# Designing a minibinder for CheX

A binder for this site on the chemotaxis protein CheX, from Treponema sp., faced a mixed chemical problem. Methionine, leucine and isoleucine side chains lay beside a run of acidic residues. Burying the nonpolar groups would generally help, but covering a carboxylate strips away its water, a cost that usually needs a hydrogen bond or salt bridge to repay it.

Target sequence: MDVKVINPFLNATLNTFKQMFQIESNNKEPFVVDIKSGHQWEISGILGITGDYSGVVSVRLHKILAFKLLELSGLTDIPENEKLDMSQELVSEFTNIVSGNAVSSMPGINLTVSPPVTITGKDHVISWPKNYPVVGIPFSTPYGPYEVDVCFK

Starting minibinder, 84 residues: DPDALTEEEIEKIEEILDEVREFVSEIPESELTIKMINKKAQKLLKPLGLLVLVFPSYQPNVVVAFVRKKGGSKKKMFLLNLYN

This is the structural model for those sequences.
């Protein structure tokens, strides 16, 4: 996968995260995700990209970080039975904004971002493009890790 | 659909988001945060049984507000131009 595609998503993630939550996150070294093994992520935001490149982007979190991010974004006094639904909305829109910012920072490249969806549940599965590597960009925060996974044909 | 926002609810939301815009107009751009906008919008919409999430957009001084009914899944997007 071309560094020209990975870096826009890395930078857009850092900037959007700080703008929304008023705290820093820091990336770790990108790696190739083993999509056949199990994972511990509890919430994934997912969208497709089409145009000059075709791909899938996912933002993945644990519930504990997502609930903290709701608070940090200014959403307090959320009923307990609404926290997961609101977290899914937050992760979905975060994925959308990160992808839109990343795409907008690629001059001379025409890409379209699809509407995001969210998947939850233990061992939830993402349908990645076959025969292409999925690159994971891990991020640390004071409240736990999150990850941006990208796969472009 | 009982989860969808009605035309009357949409009009009321637009009125409230105008109030949010007026609130923001009194805050210097260098001091404004998404957290401040979300807190104001939530305060005004929560009593109506509505949930709101406000996000930055690609355009400067434009934010996106997503609003839905509490307990529902159907949301509507609203654009807010800040600082005219």
């Amino acid at each position: 996968m071309d560094v020209k595609v990975i870096n826009p998503f890395l930078n857009a993630t850092l900037n959007t995260f700080k703008q929304m939550f008023q705290i820093e996150s820091n990336n770790k070294e990108p790696f190739v995700v083993d999509i056949k093994s199990g994972h511990q992520w509890e919430i994934s935001g997912i969208l497709g990209i089409t145009g000059d490149y075709s791909g899938v982007v996912s933002v993945r979190l644990h519930k504990i970080l997502a609930f903290k991010l709701l608070e940090l974004s200014g959403l307090t006094d959320i009923p307990e039975n609404e926290k997961l639904d609101m977290s899914q909305e937050l992760v979905s829109e975060f994925t959308n904004i990160v992808s839109g910012n990343a795409v907008s920072s690629m001059p001379g490249i025409n890409l379209t971002v699809s509407p995001p969806v969210t998947i939850t549940g233990k061992d939830h599965v993402i349908s990645w493009p076959k025969n292409y590597p999925v690159v994971g960009i891990p991020f640390s925060t004071p409240y736990g890790p999150y990850e941006v996974d990208v796969c472009f044909k | 659909d009982p989860d969808a926002l009605t035309e009357e609810e949409i009009e009321k939301i637009e009125e409230i988001l105008d109030e949010v815009r007026e609130f923001v107009s009194e805050i210097p751009e260098s001091e404004l945060t998404i957290k401040m906008i979300n807190k104001k919008a939530q305060k005004l919409l929560k009593p109506l049984g509505l949930l709101v999430l406000v996000f930055p957009s690609y355009q400067p001084n434009v934010v996106v507000a997503f609003v839905r009914k509490k307990g529902g899944s159907k949301k509507k997007m609203f654009l807010l131009n800040l600082y005219n």

All structures and binding outcomes here were predicted from models of the complex, not measured. Each variant was built on and compared with the template, meaning the best design up to that point.

## The first strand and a nearby loop

Leu51Gln+Phe55Tyr altered two residues on the binder's first strand. Leu51 had touched target Met86, while Phe55 had rested against target Met20, Leu90, Glu93 and Ile97. Predicted binding was weaker, and the model could not place the binder reliably. Both mutations added polarity near nonpolar surface, but neither could be blamed individually.

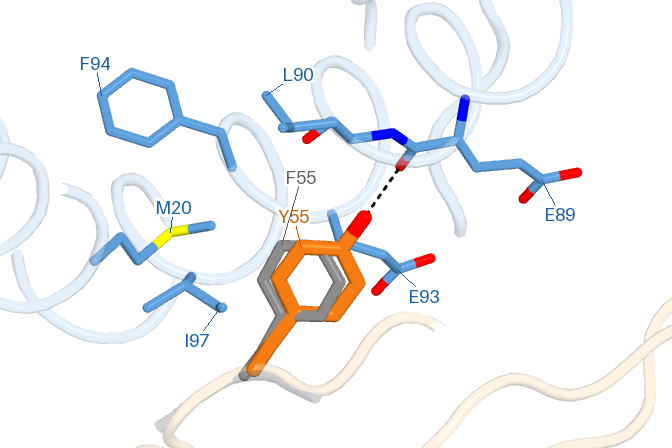
Phe55Tyr near target Met20, Leu90, Glu93 and Ile97, with the old side chain gray, the new one orange and target residues blue. The close-ups each come from a single predicted structure, whose polar contacts are dashed; some don't hold up in repeat predictions, and the text doesn't count them.

Phe55Leu+Pro56Arg replaced the same ring along with its neighbor, a proline that had met target Gln19 and Met20. The pair was computed to be unfavorable. The binder's position was again uncertain, so contacts offered no explanation.

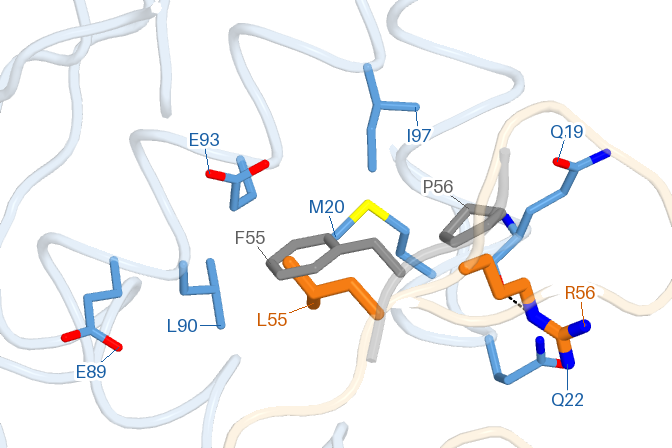
Phe55Leu+Pro56Arg with target Gln19, Met20, Leu90, Glu93 and Ile97.

Lys70Ile changed a binder loop residue that had lain against target Pro79 and Glu82. Predicted affinity rose sharply, and this variant became the template. Ile70 kept the contact with Glu82, and binder Lys46 gained packing against target Asp77. The lysine had formed no salt bridge, so a less flexible side chain may have covered the spot at lower cost.

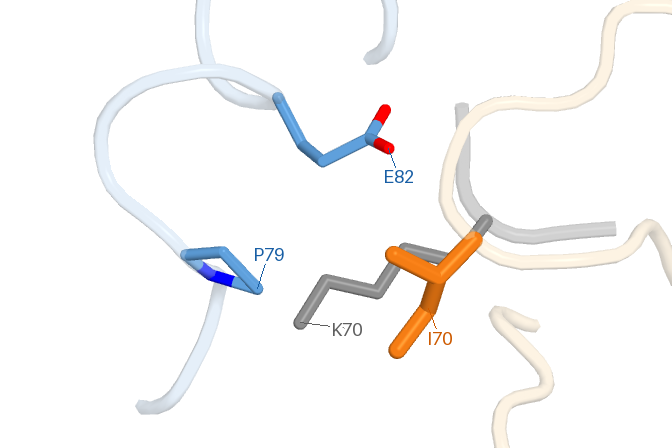
Lys70Ile beside target Pro79 and Glu82.

## The sheet facing the acidic helix

Leu51Met straightened a branched side chain that now contacted target Glu82 and Met86. Predicted binding was much weaker, and no dependable arrangement of the complex emerged. Since methionine is also nonpolar, leucine's shape probably mattered.

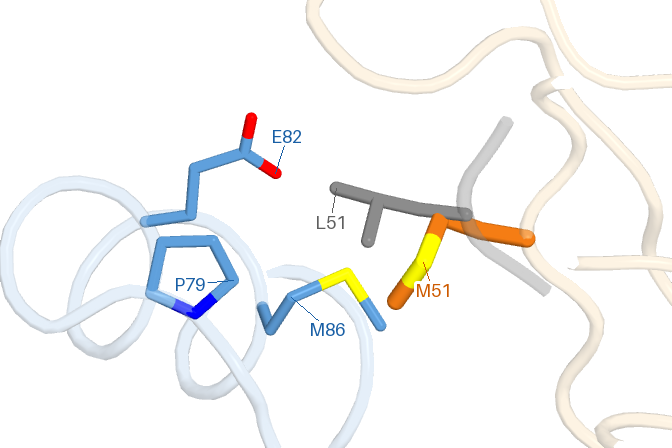
Leu51Met near target Pro79, Glu82 and Met86.

Phe66Val removed a ring on the binder's second strand that had leaned on target Glu93. The mutation was expected to reduce affinity. Val66 only grazed target Glu89 and Glu93, and binder Leu53 shifted from target Met86 to Leu90. Valine was probably too short and offered the acids no polar partner.

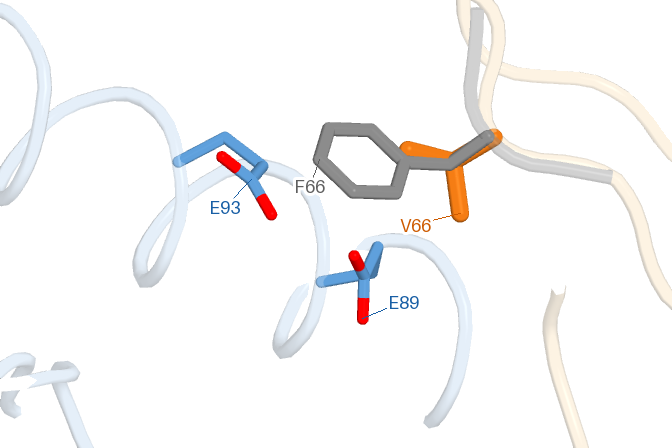
Phe66Val opposite target Glu89 and Glu93.

Phe55Leu, this time alone, shrank the ring that spanned target Met20, Leu90, Glu93 and Ile97. Predicted affinity fell steeply. Of those partners Leu55 retained only Glu93, and despite some gains elsewhere, binder Lys46 and Ile70 also lost packing. Leucine seemingly gave up the ring's reach while leaving a purely nonpolar group against an acid.

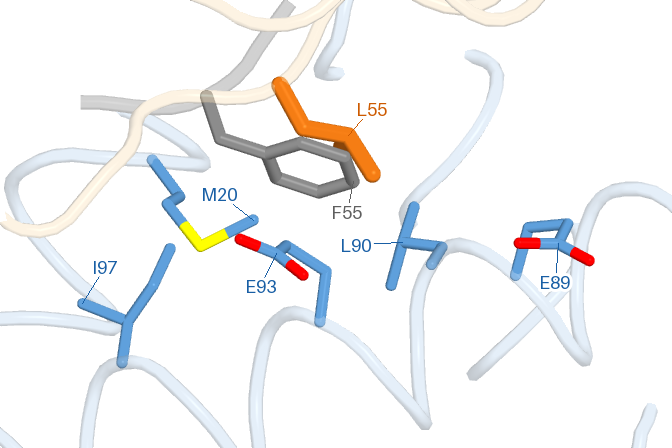
Phe55Leu among target Met20, Leu90, Glu93 and Ile97.

Phe66His put a polar ring where phenylalanine had touched target Glu93. This was computed to be favorable and was carried forward. His66 contacted both Glu89 and Glu93 of the target and hydrogen-bonded to Glu89. Elsewhere, binder Tyr58 engaged target Asn96 and Gly100, while binder Lys46 lost a salt bridge to target Asp77. Histidine plausibly suited the acids by combining a ring's reach with a hydrogen-bond donor.

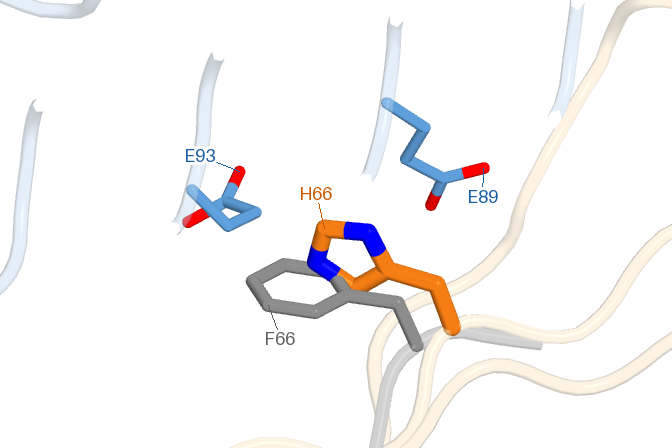
Phe66His facing target Glu89 and Glu93.

Arg68Gln neutralized the binder residue that had formed a salt bridge with target Glu82. Predicted affinity decreased greatly. Gln68 made no lasting contact with the target, suggesting that polarity could not substitute for arginine's length and charge.

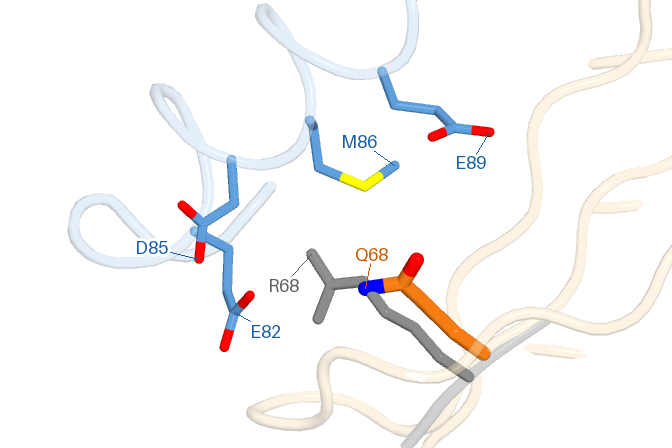
Arg68Gln near target Glu82, Asp85, Met86 and Glu89.

Lys75Arg exchanged one positive side chain for another on the binder's third strand, where lysine had paired with target Glu89. Predicted binding was essentially unchanged, and the template kept lysine. Arg75 preserved the salt bridge and added some packing, so either cation appeared to serve.

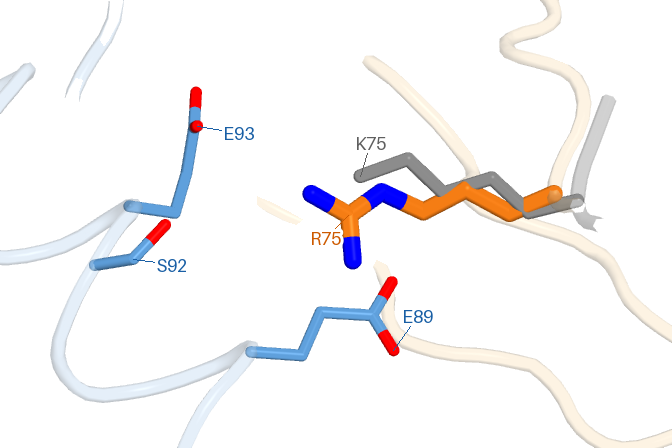
Lys75Arg beside target Glu89, Ser92 and Glu93.

## The second helix and the neighboring sheet

Asn38Arg lengthened a residue on the binder's second helix. The asparagine had hydrogen-bonded to the backbone of target Ser73 and touched target Gly74 and Leu75. The mutation was expected to reduce affinity severely, and the model found no convincing placement for the binder. A short amide can meet a backbone at close range, where arginine may have been too bulky.

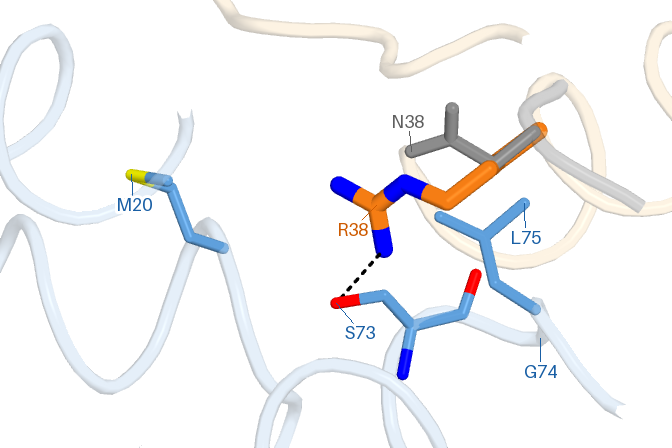
Asn38Arg against target Ser73, Gly74 and Leu75.

Phe55Ser cut away the ring that, in the current template, contacted target Glu93 and Ile97. Predicted affinity increased, and serine entered the template. Ser55 hydrogen-bonded to Glu93, and binder Arg68 gained a salt bridge to target Glu89 as His66 let go of that residue. Unlike leucine, serine could offer the neighboring acid a hydroxyl, which may explain their different outcomes, although they were tested in different templates.

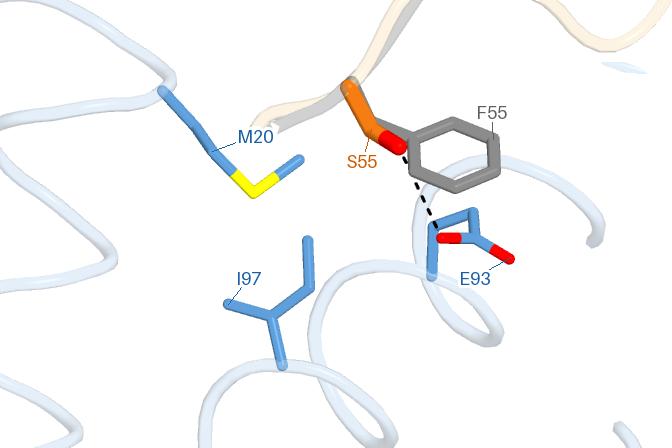
Phe55Ser near target Met20, Glu93 and Ile97.

Gln42His+Leu79Pro combined a helix mutation with one on the binder's third strand. Gln42 had touched target Leu75 and hydrogen-bonded to the backbone of target Thr76, whereas binder Leu79 had no persistent partner. Predicted binding was stronger, and both mutations were kept. His42 still lay against Leu75 but lacked the hydrogen bond, and the new proline stayed clear of the target. Binder Tyr58 gained packing against target Asn96 and Ile97, while Ser55 lost its hydrogen bond. These shifts did not clearly explain the gain or assign it to either mutation.

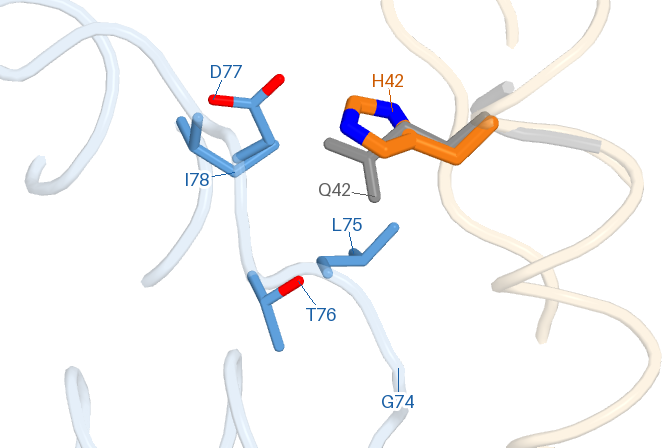
Gln42His with target Gly74, Leu75, Thr76 and Asp77.

Lys35Ala+Leu51Phe shortened a binder lysine that had lain along target Ser73 and Gly74, and enlarged the leucine beside target Glu82 and Met86. The combination was computed to be highly unfavorable. Ala35 reached only Ser73, Phe51 touched target Leu75 and Met86, and binder Lys39 lost contact with target Gly74. Reduced coverage of the target loop, crowding by the ring, or both could have been responsible.

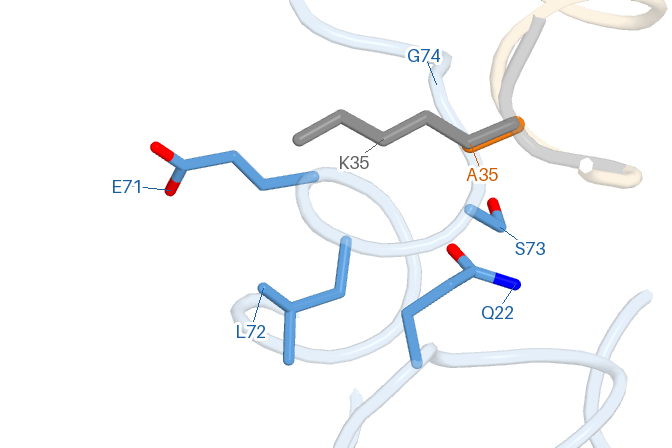
Lys35Ala near target Leu72, Ser73 and Gly74.

## The patch around target Glu82 and Met86

Arg68Ile placed a nonpolar side chain where the binder had a salt bridge to target Glu82. Predicted affinity fell a long way. Ile68 merely brushed target Met86, and the bridge between binder Lys46 and target Asp77 also disappeared. Together with the glutamine result, this pointed to a need for a long, positive side chain.

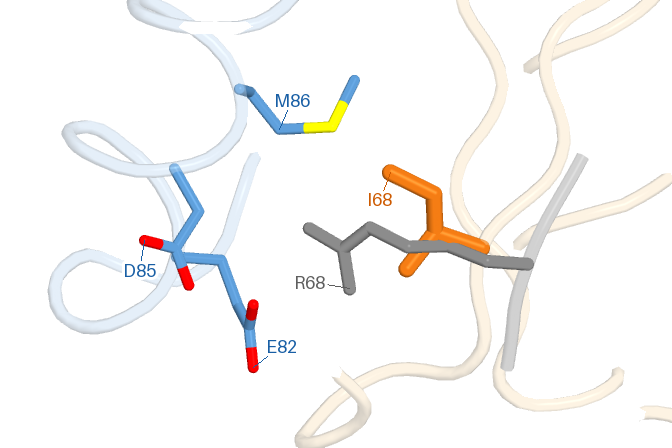
Arg68Ile opposite target Glu82, Asp85 and Met86.

Leu51Tyr introduced a phenol where leucine had met target Glu82 and Met86. Predicted binding was far weaker. Tyr51 touched the same two residues, but binder Arg68 lost its bridge to Glu82, and Tyr58 loosened from target Asn96. The ring may have disturbed the fit nearby, consistent with a spot shaped for leucine.

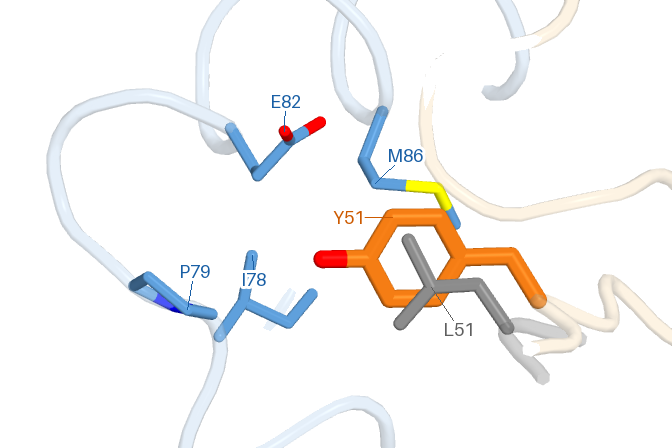
Leu51Tyr beside target Ile78, Pro79, Glu82 and Met86.

## The edges of the interface

Tyr58Gly deleted a binder loop side chain that had contacted target Asn96, Ile97 and Gly100, with hydrogen bonds to Asn96. Predicted affinity held roughly steady, and tyrosine stayed in the template. Gly58 only skimmed target Asn101, but binder Ser55 regained its hydrogen bond to target Glu93, and binder Ile34 and Pro56 picked up target Met20 and Ile97, respectively. These may have compensated, a reminder that a well-connected residue need not be essential.

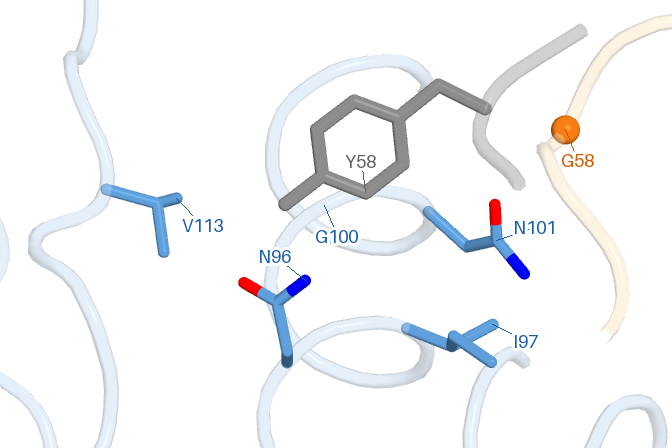
Tyr58Gly near target Asn96, Ile97, Gly100 and Asn101.

Lys35Asn+Ser57Asn replaced the binder lysine along target Ser73 and Gly74, and a serine that had lightly touched target Ile97. Predicted affinity decreased. Asn35 kept Ser73 and hydrogen-bonded to the backbone of target Leu72, but Asn57 found no stable partner, and binder Tyr58 lost its hold on target Asn96. Because removing Tyr58 had been tolerated, that loss was an incomplete explanation, and the two mutations could not be separated.

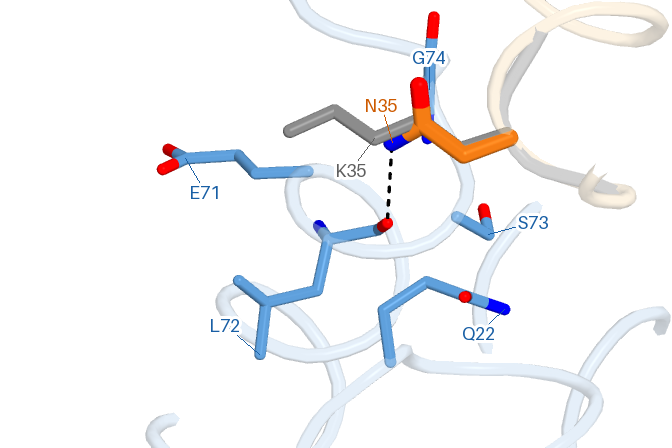
Lys35Asn alongside target Leu72, Ser73 and Gly74.

## What this site asks of a binder

The best design carried Gln42His+Phe55Ser+Phe66His+Lys70Ile+Leu79Pro. Its interface was modeled with confidence, and its predicted binding was much stronger than that of the starting design.

Final sequence: DPDALTEEEIEKIEEILDEVREFVSEIPESELTIKMINKKAHKLLKPLGLLVLVSPSYQPNVVVAHVRKIGGSKKKMFPLNLYN

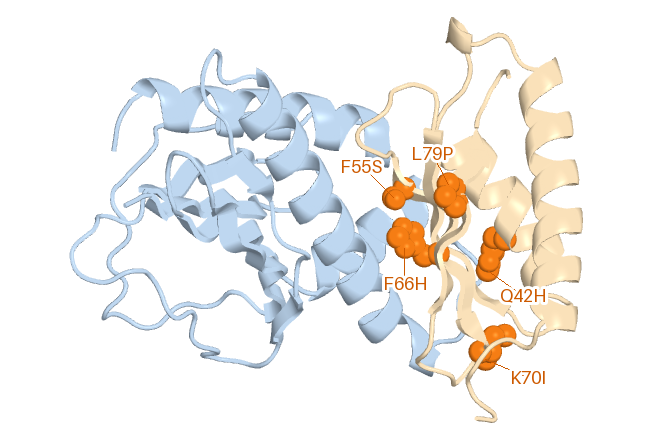
The final complex, with the target pale blue, the binder pale orange and side chains that differ from the start shown as orange spheres.

The predictions favored three binder residues most clearly: Arg68 to pair with target Glu82, Leu51 to fit against target Met86, and the compact Asn38 to hydrogen-bond to the backbone of target Ser73. Nonpolar isoleucine was strongly preferred over lysine at binder position 70, so being near an acid did not always call for a positive charge.

Facing target Glu89 and Glu93, the models favored polar side chains, with histidine at binder position 66, serine at 55, and either lysine or arginine at 75. Binder Tyr58 appeared dispensable, while His42 and Pro79 were supported only as a pair.

The predictions argued against removing the charge at binder position 68, placing methionine or tyrosine at 51, or crowding 38 with arginine. They also disfavored leucine at 55 and valine at 66, nonpolar replacements that gave up a ring's reach and offered the target's acids nothing in return.